Client: The target is a CheW-like domain-containing protein from bacterium MnTg04.

Target sequence: MSETGQELYSLLIPLAEMRLLVPRACVAEVVGFSVPEGNGSDRAWYLGNTRWDGRLVPTVSFEGCCGDQVPEAGRRSRVVIFHATGSALPGRFFGIVSQGFPQLVRVNPGVLRKEPDEKKNANLPILCQLRMVNEYPLVPDLEKLEAMIVDAGGS

Starting minibinder sequence: MEFNKNFEDFSEEEKKFWKEFLYRHRYLEVKVKLVNILLGGGFVSEEELKESVDKPREFAEKEMGMSAEEFAEELREVYREVFKRQ

The two are predicted to dock like this:
């Protein structure tokens, strides 16, 4: 309840028709979009690898992971490089394509509420949906996403 | 829903959600940093990790009734995960 030094700064990541909210520490870097390389998967959402920091980083469309159409890349597209949250990914990083640069936001009770009518689906990489004044960001289930990447053959 | 509402005026359900969300969000920051250090580091310093551990531990104890041992067990799970297949 102490709102005192416990405000957290998070990143609000713009996707095509949704926003993701993640802790700032989860993101290693945001880079300009380049077409992912290598053999993909039978899964349309698994786009291939992005070269970053001397690594091949498995890169996905979060929208595609949720069963939506993979957005077309544009001039504003970025790859948000995430630290793996566990040891499942041998390469220790993964990328999510965004449609703009993430924005820094404060996480506190004055700004965020749980979305009361969210539709839950345990198969999707979503922990919950929040409500901000004019936005309804999703909190991704990063562990599930990482497991999906491994299952699709990413490393 | 009232965005200007004081926390003290939240329903018990709203207070519970907010406390759990804050704990999990802070815990995830600690977990990511800890995994980075354990797998070879280079992106997170040990000082950054130390600064990150106290806040969720204090919050868990004061606001969620989680004992220091319960919090320590959650951190031990991260160690077990990392060293399981090294």

Consultant: All structures and binding outcomes here are computed rather than measured.

Client: What happens with Phe7 to Val and Leu28 to Ile in the binder?

Consultant: The variant scores far below the parent, here the starting design. Loop residue 7 still rests on the target's Pro109, and residue 28, in the first helix, still meets its Pro23, Cys26 and Thr85. Branching close to the backbone may fit less well, but the unchanged contacts don't explain the drop.

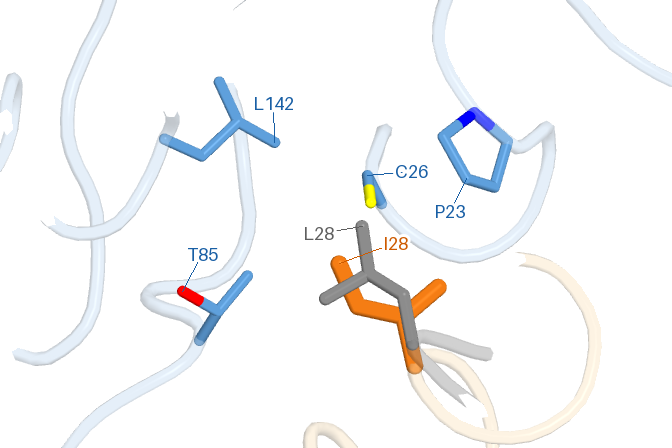
Leu28 to Ile near the target's Pro23, Cys26 and Thr85, with the old side chain gray, the new one orange and target residues blue. These views use one predicted model apiece and draw its polar contacts as dashes; the discussion ignores those that don't recur across predictions.

Client: And Glu2 to Leu, Phe3 to Tyr and Asn36 to Gly?

Consultant: The predicted effect is negative. In the opening loop, residue 2 trades a backbone hydrogen bond to the target's Arg113 for contact with Val133. Phe3 lies against the target's Val111, Arg131, Met132 and Val133, whereas Tyr only grazes that area, perhaps because its hydroxyl suits the greasy patch poorly. Residue 36 makes little contact either way, and the binder's Phe43 loses the target's Trp52 and Phe93. No single edit can be blamed.

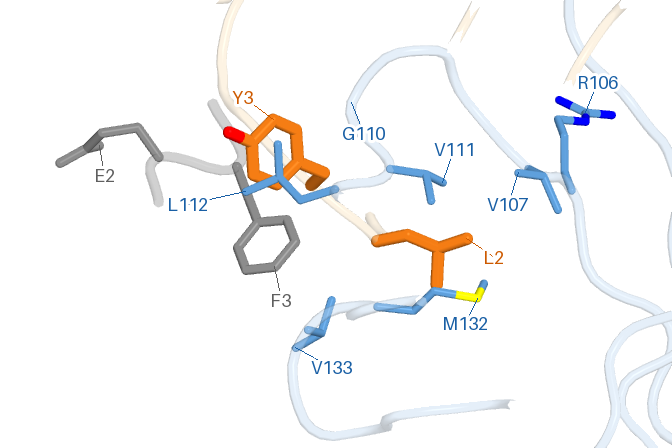
Phe3 to Tyr and Glu2 to Leu near the target's Val111, Met132 and Val133.

Client: What about Phe17 to Tyr with Arg26 to Glu?

Consultant: This scores far below the parent, and no reliable bound arrangement emerges. Both positions are in the first helix, where Phe17 sits against the target's Lys114 and Leu130, and Arg26 touches its Leu8 and hydrogen-bonds to Gln6. Added polarity or reversed charge could be responsible.

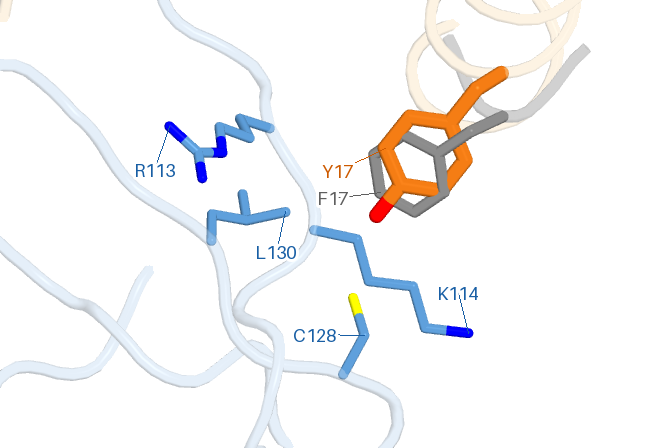
Phe17 to Tyr beside the target's Lys114 and Leu130.

Client: How do Glu29 to Lys, Lys33 to His and Asn36 to Phe fare?

Consultant: Their predicted effect is strongly negative, leaving the binder's placement uncertain. Of these first-helix residues, Glu29 has the firmest contact in the parent, against the target's Pro23 and Ala25. Lys33 and Asn36 only brush the surface. The charge reversal or the bulky ring might interfere, but their effects aren't separated.

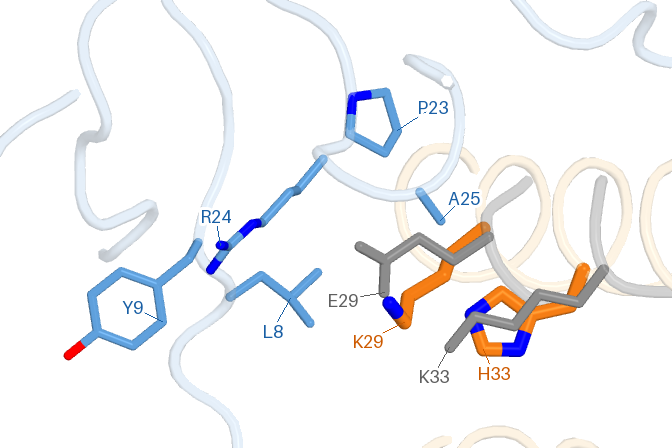
Glu29 to Lys and Lys33 to His, overlaid on the parent's pose, near the target's Pro23, Arg24 and Ala25.

Client: Leu28 to Arg by itself?

Consultant: It scores far below the parent. Arg keeps Leu's contacts with the target's Pro23, Cys26 and Thr85, reaches Leu142, hydrogen-bonds to Thr85 and forms salt bridges with Glu143 and Glu146. Elsewhere, some contacts are gained, while those with the target's Met132, Gly86 and Trp52 are lost. Fitting a long, charged side chain into a largely nonpolar spot may cost more than the new bonds repay.

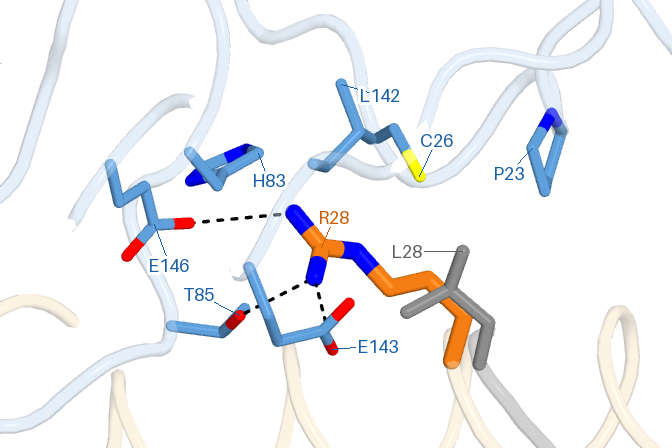
Leu28 to Arg among the target's Pro23, Cys26, Thr85, Glu143 and Glu146.

Client: What do Phe3 to Arg and Arg26 to Lys do?

Consultant: The predicted effect is strongly negative, with no dependable docking. Arg3 replaces the ring lying on the target's Val111 and Val133 with a positive charge near its Arg131, a plausible mismatch. Lys26 keeps the charge of Arg, but may contribute too.

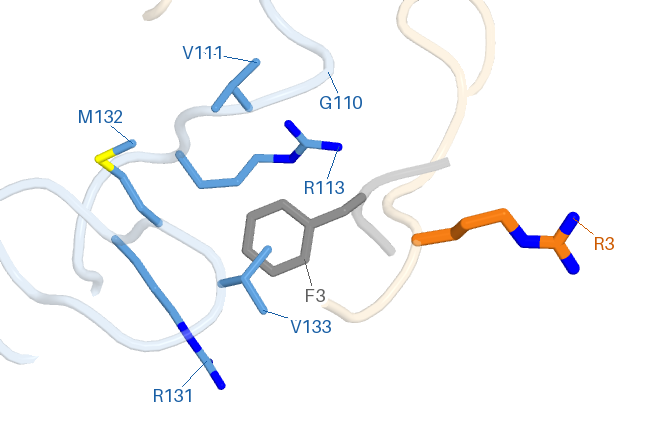
Phe3 to Arg, overlaid on the parent's pose, near the target's Val111, Arg131 and Val133.

Client: And Glu2 to Arg with Arg26 to Gly?

Consultant: The pair scores far below the parent and yields no trustworthy complex. Glu2 bonds through its backbone to the target's Arg113, where another positive charge may be unwelcome. Gly26 leaves no side chain to meet the target's Gln6 and Leu8, and glycine tends to loosen helices.

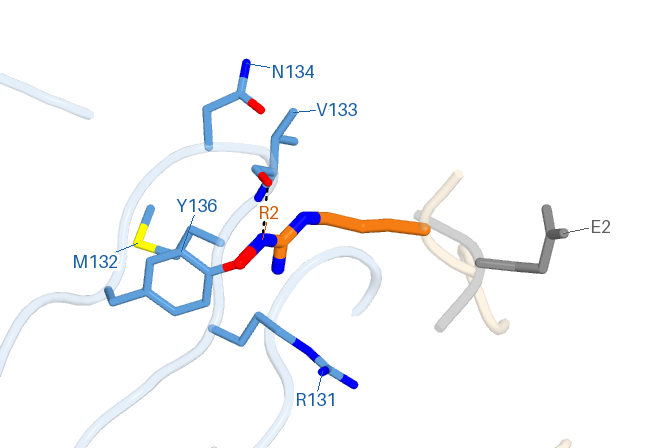
Glu2 to Arg near the target's Arg131, Met132 and Val133.

Client: What about Arg26 to Leu alone?

Consultant: It scores above the parent and is carried forward. The hydrogen bond and contact with the target's Gln6 disappear, while contact with its Leu8 remains. That bond is evidently dispensable, and a helix-friendly, nonpolar side chain probably suits Leu8 better. This fits the poor variants containing Glu, Lys or Gly here, though each carries another edit.

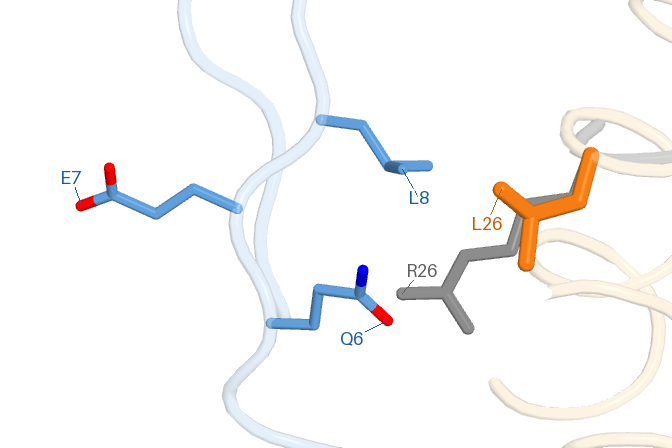
Arg26 to Leu beside the target's Gln6, Glu7 and Leu8.

Client: How does Asn36 to Asp compare?

Consultant: The predicted effect is neutral, so the parent stays. In this parent, Asn36 hydrogen-bonds through its backbone to the target's Arg92. Asp keeps that bond and adds a salt bridge, whose benefit may be offset by the cost of shedding water.

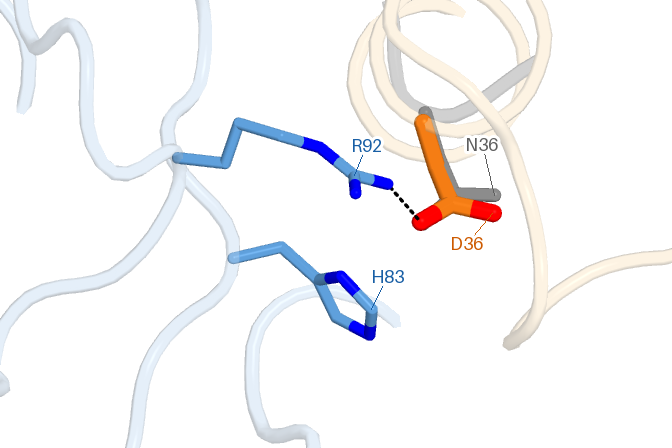
Asn36 to Asp near the target's His83 and Arg92.

Client: And Glu81 to Met?

Consultant: It scores about level with the parent and isn't kept. This third-helix residue exchanges a backbone hydrogen bond to the target's Ser87 for contact with Gly86. The binder's Phe43 gains the target's Arg55, while its Lys31 loses a bond to the target's Thr85 backbone. The changes may simply cancel.

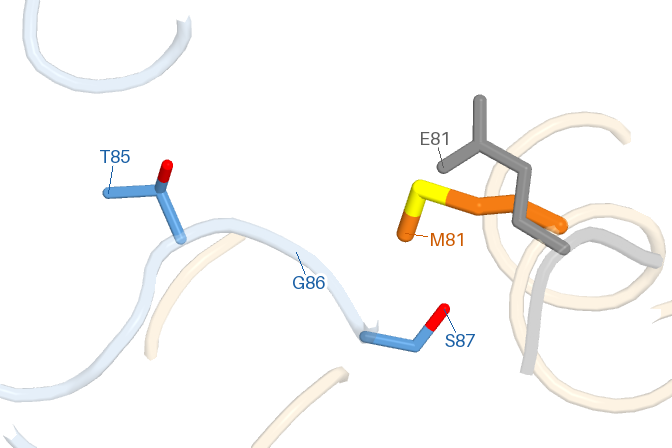
Glu81 to Met beside the target's Gly86 and Ser87.

Client: What comes of Phe17 to Trp, Trp18 to Gly and Gly41 to Tyr?

Consultant: Together they have a strongly negative predicted effect. Trp18, in the first helix, covers the target's Val107, Asn108, Pro109 and Leu112, whereas Gly scarcely reaches Pro109. Trp17 keeps the target's Lys114 and Leu130 and swaps Cys128 for Leu112 and Arg113. In the loop after that helix, Tyr41 leans on the target's Arg92 but loses Gly's backbone bond to it. Removing the large ring at 18 is a likely cause, though it isn't isolated.

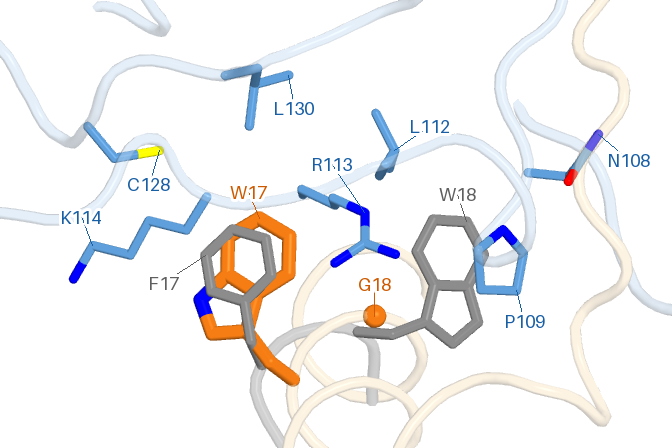
Phe17 to Trp and Trp18 to Gly near the target's Pro109, Leu112, Lys114 and Leu130.

Client: And Met1 to Trp with Gly41 to Tyr?

Consultant: This scores far below the parent. At the binder's tip, Trp1 keeps the target's Arg113 but exchanges Arg131 for Leu112. Tyr41 again gives up the backbone bond to Arg92, and contacts with the target's Met132, Pro23 and Ser87 drop away elsewhere. The loop may need glycine's flexibility, although Tyr41 never appears alone.

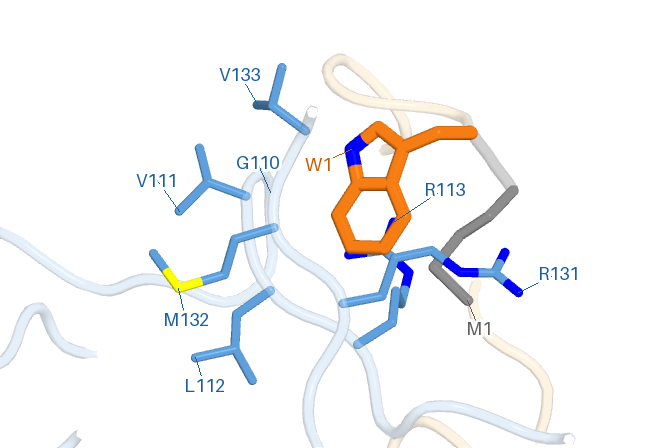
Met1 to Trp near the target's Leu112, Arg113 and Arg131.

Client: What about Glu2 to Asp, Lys55 to Arg and Arg85 to Asn?

Consultant: The predicted effect is positive, and this becomes the parent. Asp2 preserves the negative charge and the backbone bond to the target's Arg113. In the binder's second helix, Lys55 hardly reaches the target's Gln6, while Arg hydrogen-bonds to the backbone of its Glu7. In the third helix, Asn85 bonds to the target's Ser87, where Arg bonded to that residue's backbone and also touched Ala88. The new bond from position 55 may help, but the credit belongs to the set.

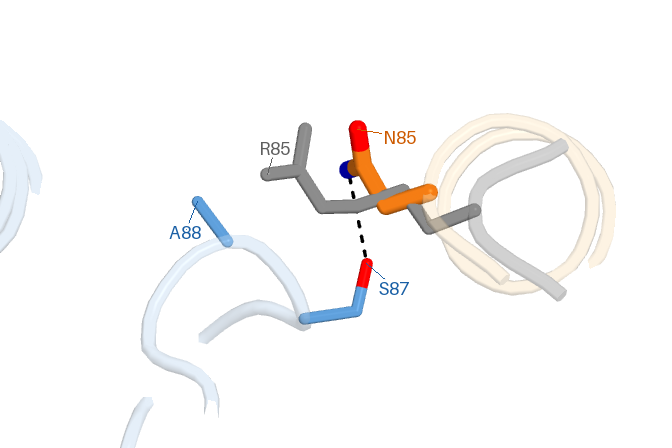
Arg85 to Asn beside the target's Ser87 and Ala88.

Client: How about Phe10 to Leu and Ser45 to Thr?

Consultant: The variant scores above the parent, so both edits are carried forward. In the opening loop, Leu10 keeps the target's Pro109 but releases Arg113, which now forms a salt bridge with the binder's Glu14. The smaller side chain may make room for that pairing. The binder's Phe17 also gains the target's Leu112, while its Phe3 loses Met132 and its Phe21 loses Val107. Loop residue 45 has no lasting target contact either way, but an indirect contribution remains possible.

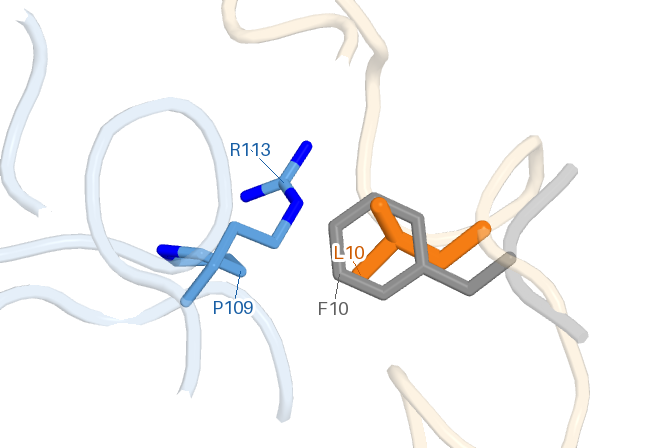
Phe10 to Leu near the target's Pro109 and Arg113.

Client: And Phe7 to Trp?

Consultant: The score is essentially unchanged, and the parent stays. Trp still rests on the target's Pro109 and also reaches the target's Met1, while the binder's Phe3 regains Met132. Either ring seems adequate against the proline.

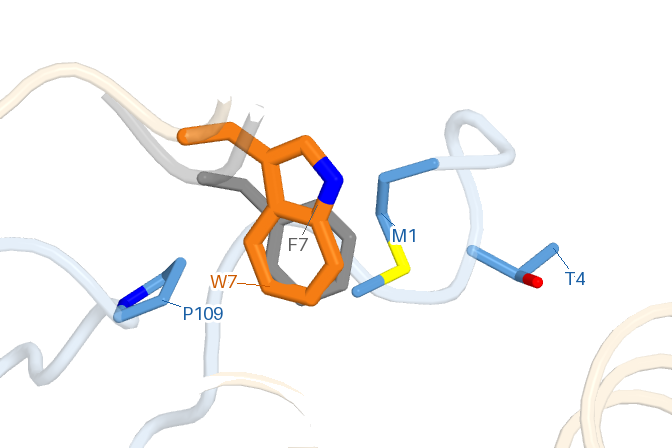
Phe7 to Trp near the target's Met1, Thr4 and Pro109.

Client: What does Arg24 to Trp do?

Consultant: Its predicted effect is negative. This first-helix residue keeps the target's Leu127 and adds Pro23 and Val139. However, the binder's Phe21 loses the target's Leu130, its Glu29 loses Pro23, and its Asn36 loses the bond to Arg92. The bulky ring may nudge the helix out of place.

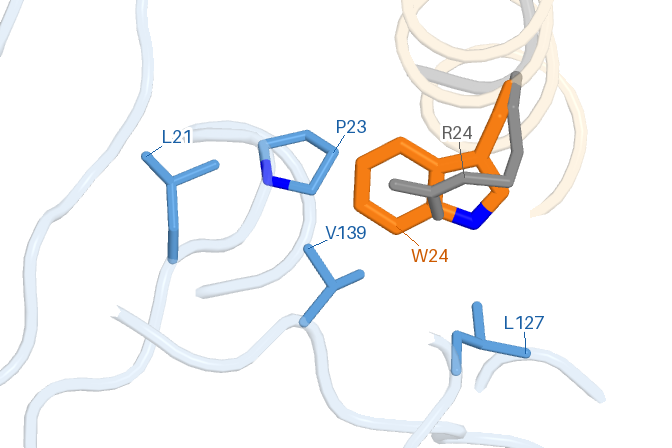
Arg24 to Trp among the target's Pro23, Leu127 and Val139.

Client: And Asn36 to Leu, Ile37 to Val and Phe59 to His?

Consultant: That scores far below the parent. Leu36 meets the target's His83 but loses the backbone bond to Arg92, as does the binder's Gly41. Residue 37 has no stable target contact, and residue 59, in the second helix, only skims the target before and after. Those edits might disturb the binder's own fold, so Leu36 can't take the blame alone.

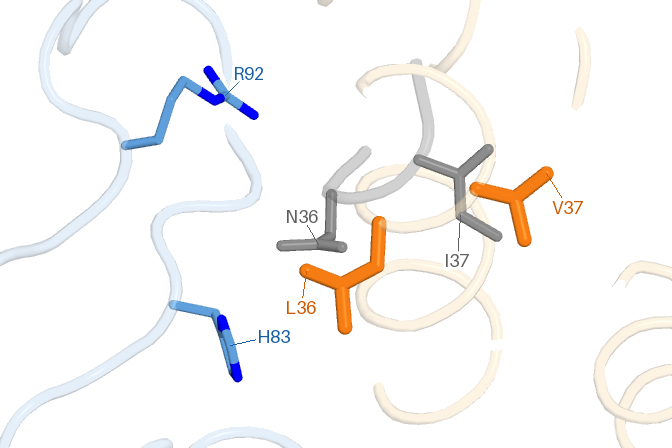
Asn36 to Leu and Ile37 to Val, shown with the target's His83 and Arg92.

Client: Which design is best overall?

Consultant: The one combining Glu2 to Asp, Phe10 to Leu, Arg26 to Leu, Ser45 to Thr, Lys55 to Arg and Arg85 to Asn. It scores far above the start, with a confidently predicted interface.

Final sequence: MDFNKNFEDLSEEEKKFWKEFLYRHLYLEVKVKLVNILLGGGFVTEEELKESVDRPREFAEKEMGMSAEEFAEELREVYREVFKNQ

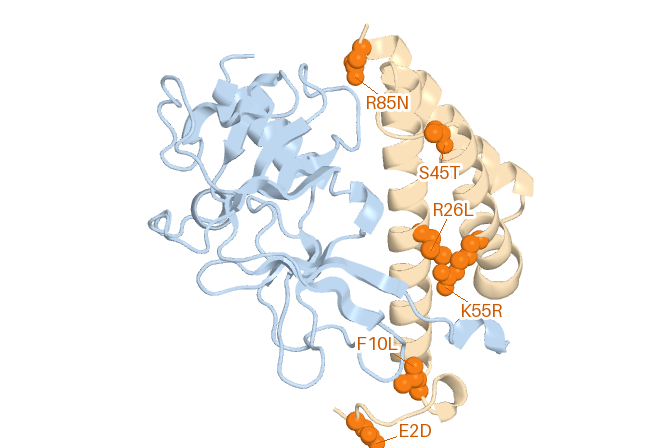
The final complex, with the target pale blue, the binder pale orange and side chains that differ from the start as orange spheres.

Client: What does this target want from a binder?

Consultant: The predictions favor a largely nonpolar face on the first helix. The binder's Phe17, Trp18 and Phe21 cover the target's surface around Leu112 and Leu130, Leu26 meets its Leu8, and Leu28 and Val32 sit by its Cys26 and Thr85. In the loops, they favor Phe3 on the target's Val111 and Val133, an aromatic residue at 7 and Leu10 on its Pro109, and Phe43 by its Trp52 and Phe93. Several of these, including Phe21, Val32 and Phe43, are supported by modelled contacts alone.

Polar links complete the interface. The binder's Glu14 pairs with the target's Arg113, and its His25 bonds to the target's Ser10. The backbones of its Asn36, Leu39 and Gly41 hold the target's Arg92, while its Arg55 reaches the target's Gln6 and Glu7, and its Asn85 the target's Ser87.

The predictions disfavor Arg at binder position 28 and Trp at 24, despite their extra contacts. Less certainly, since these edits come in groups, they argue against losing the ring at 18, replacing Phe3 with a more polar residue, or putting a bulky side chain at 41.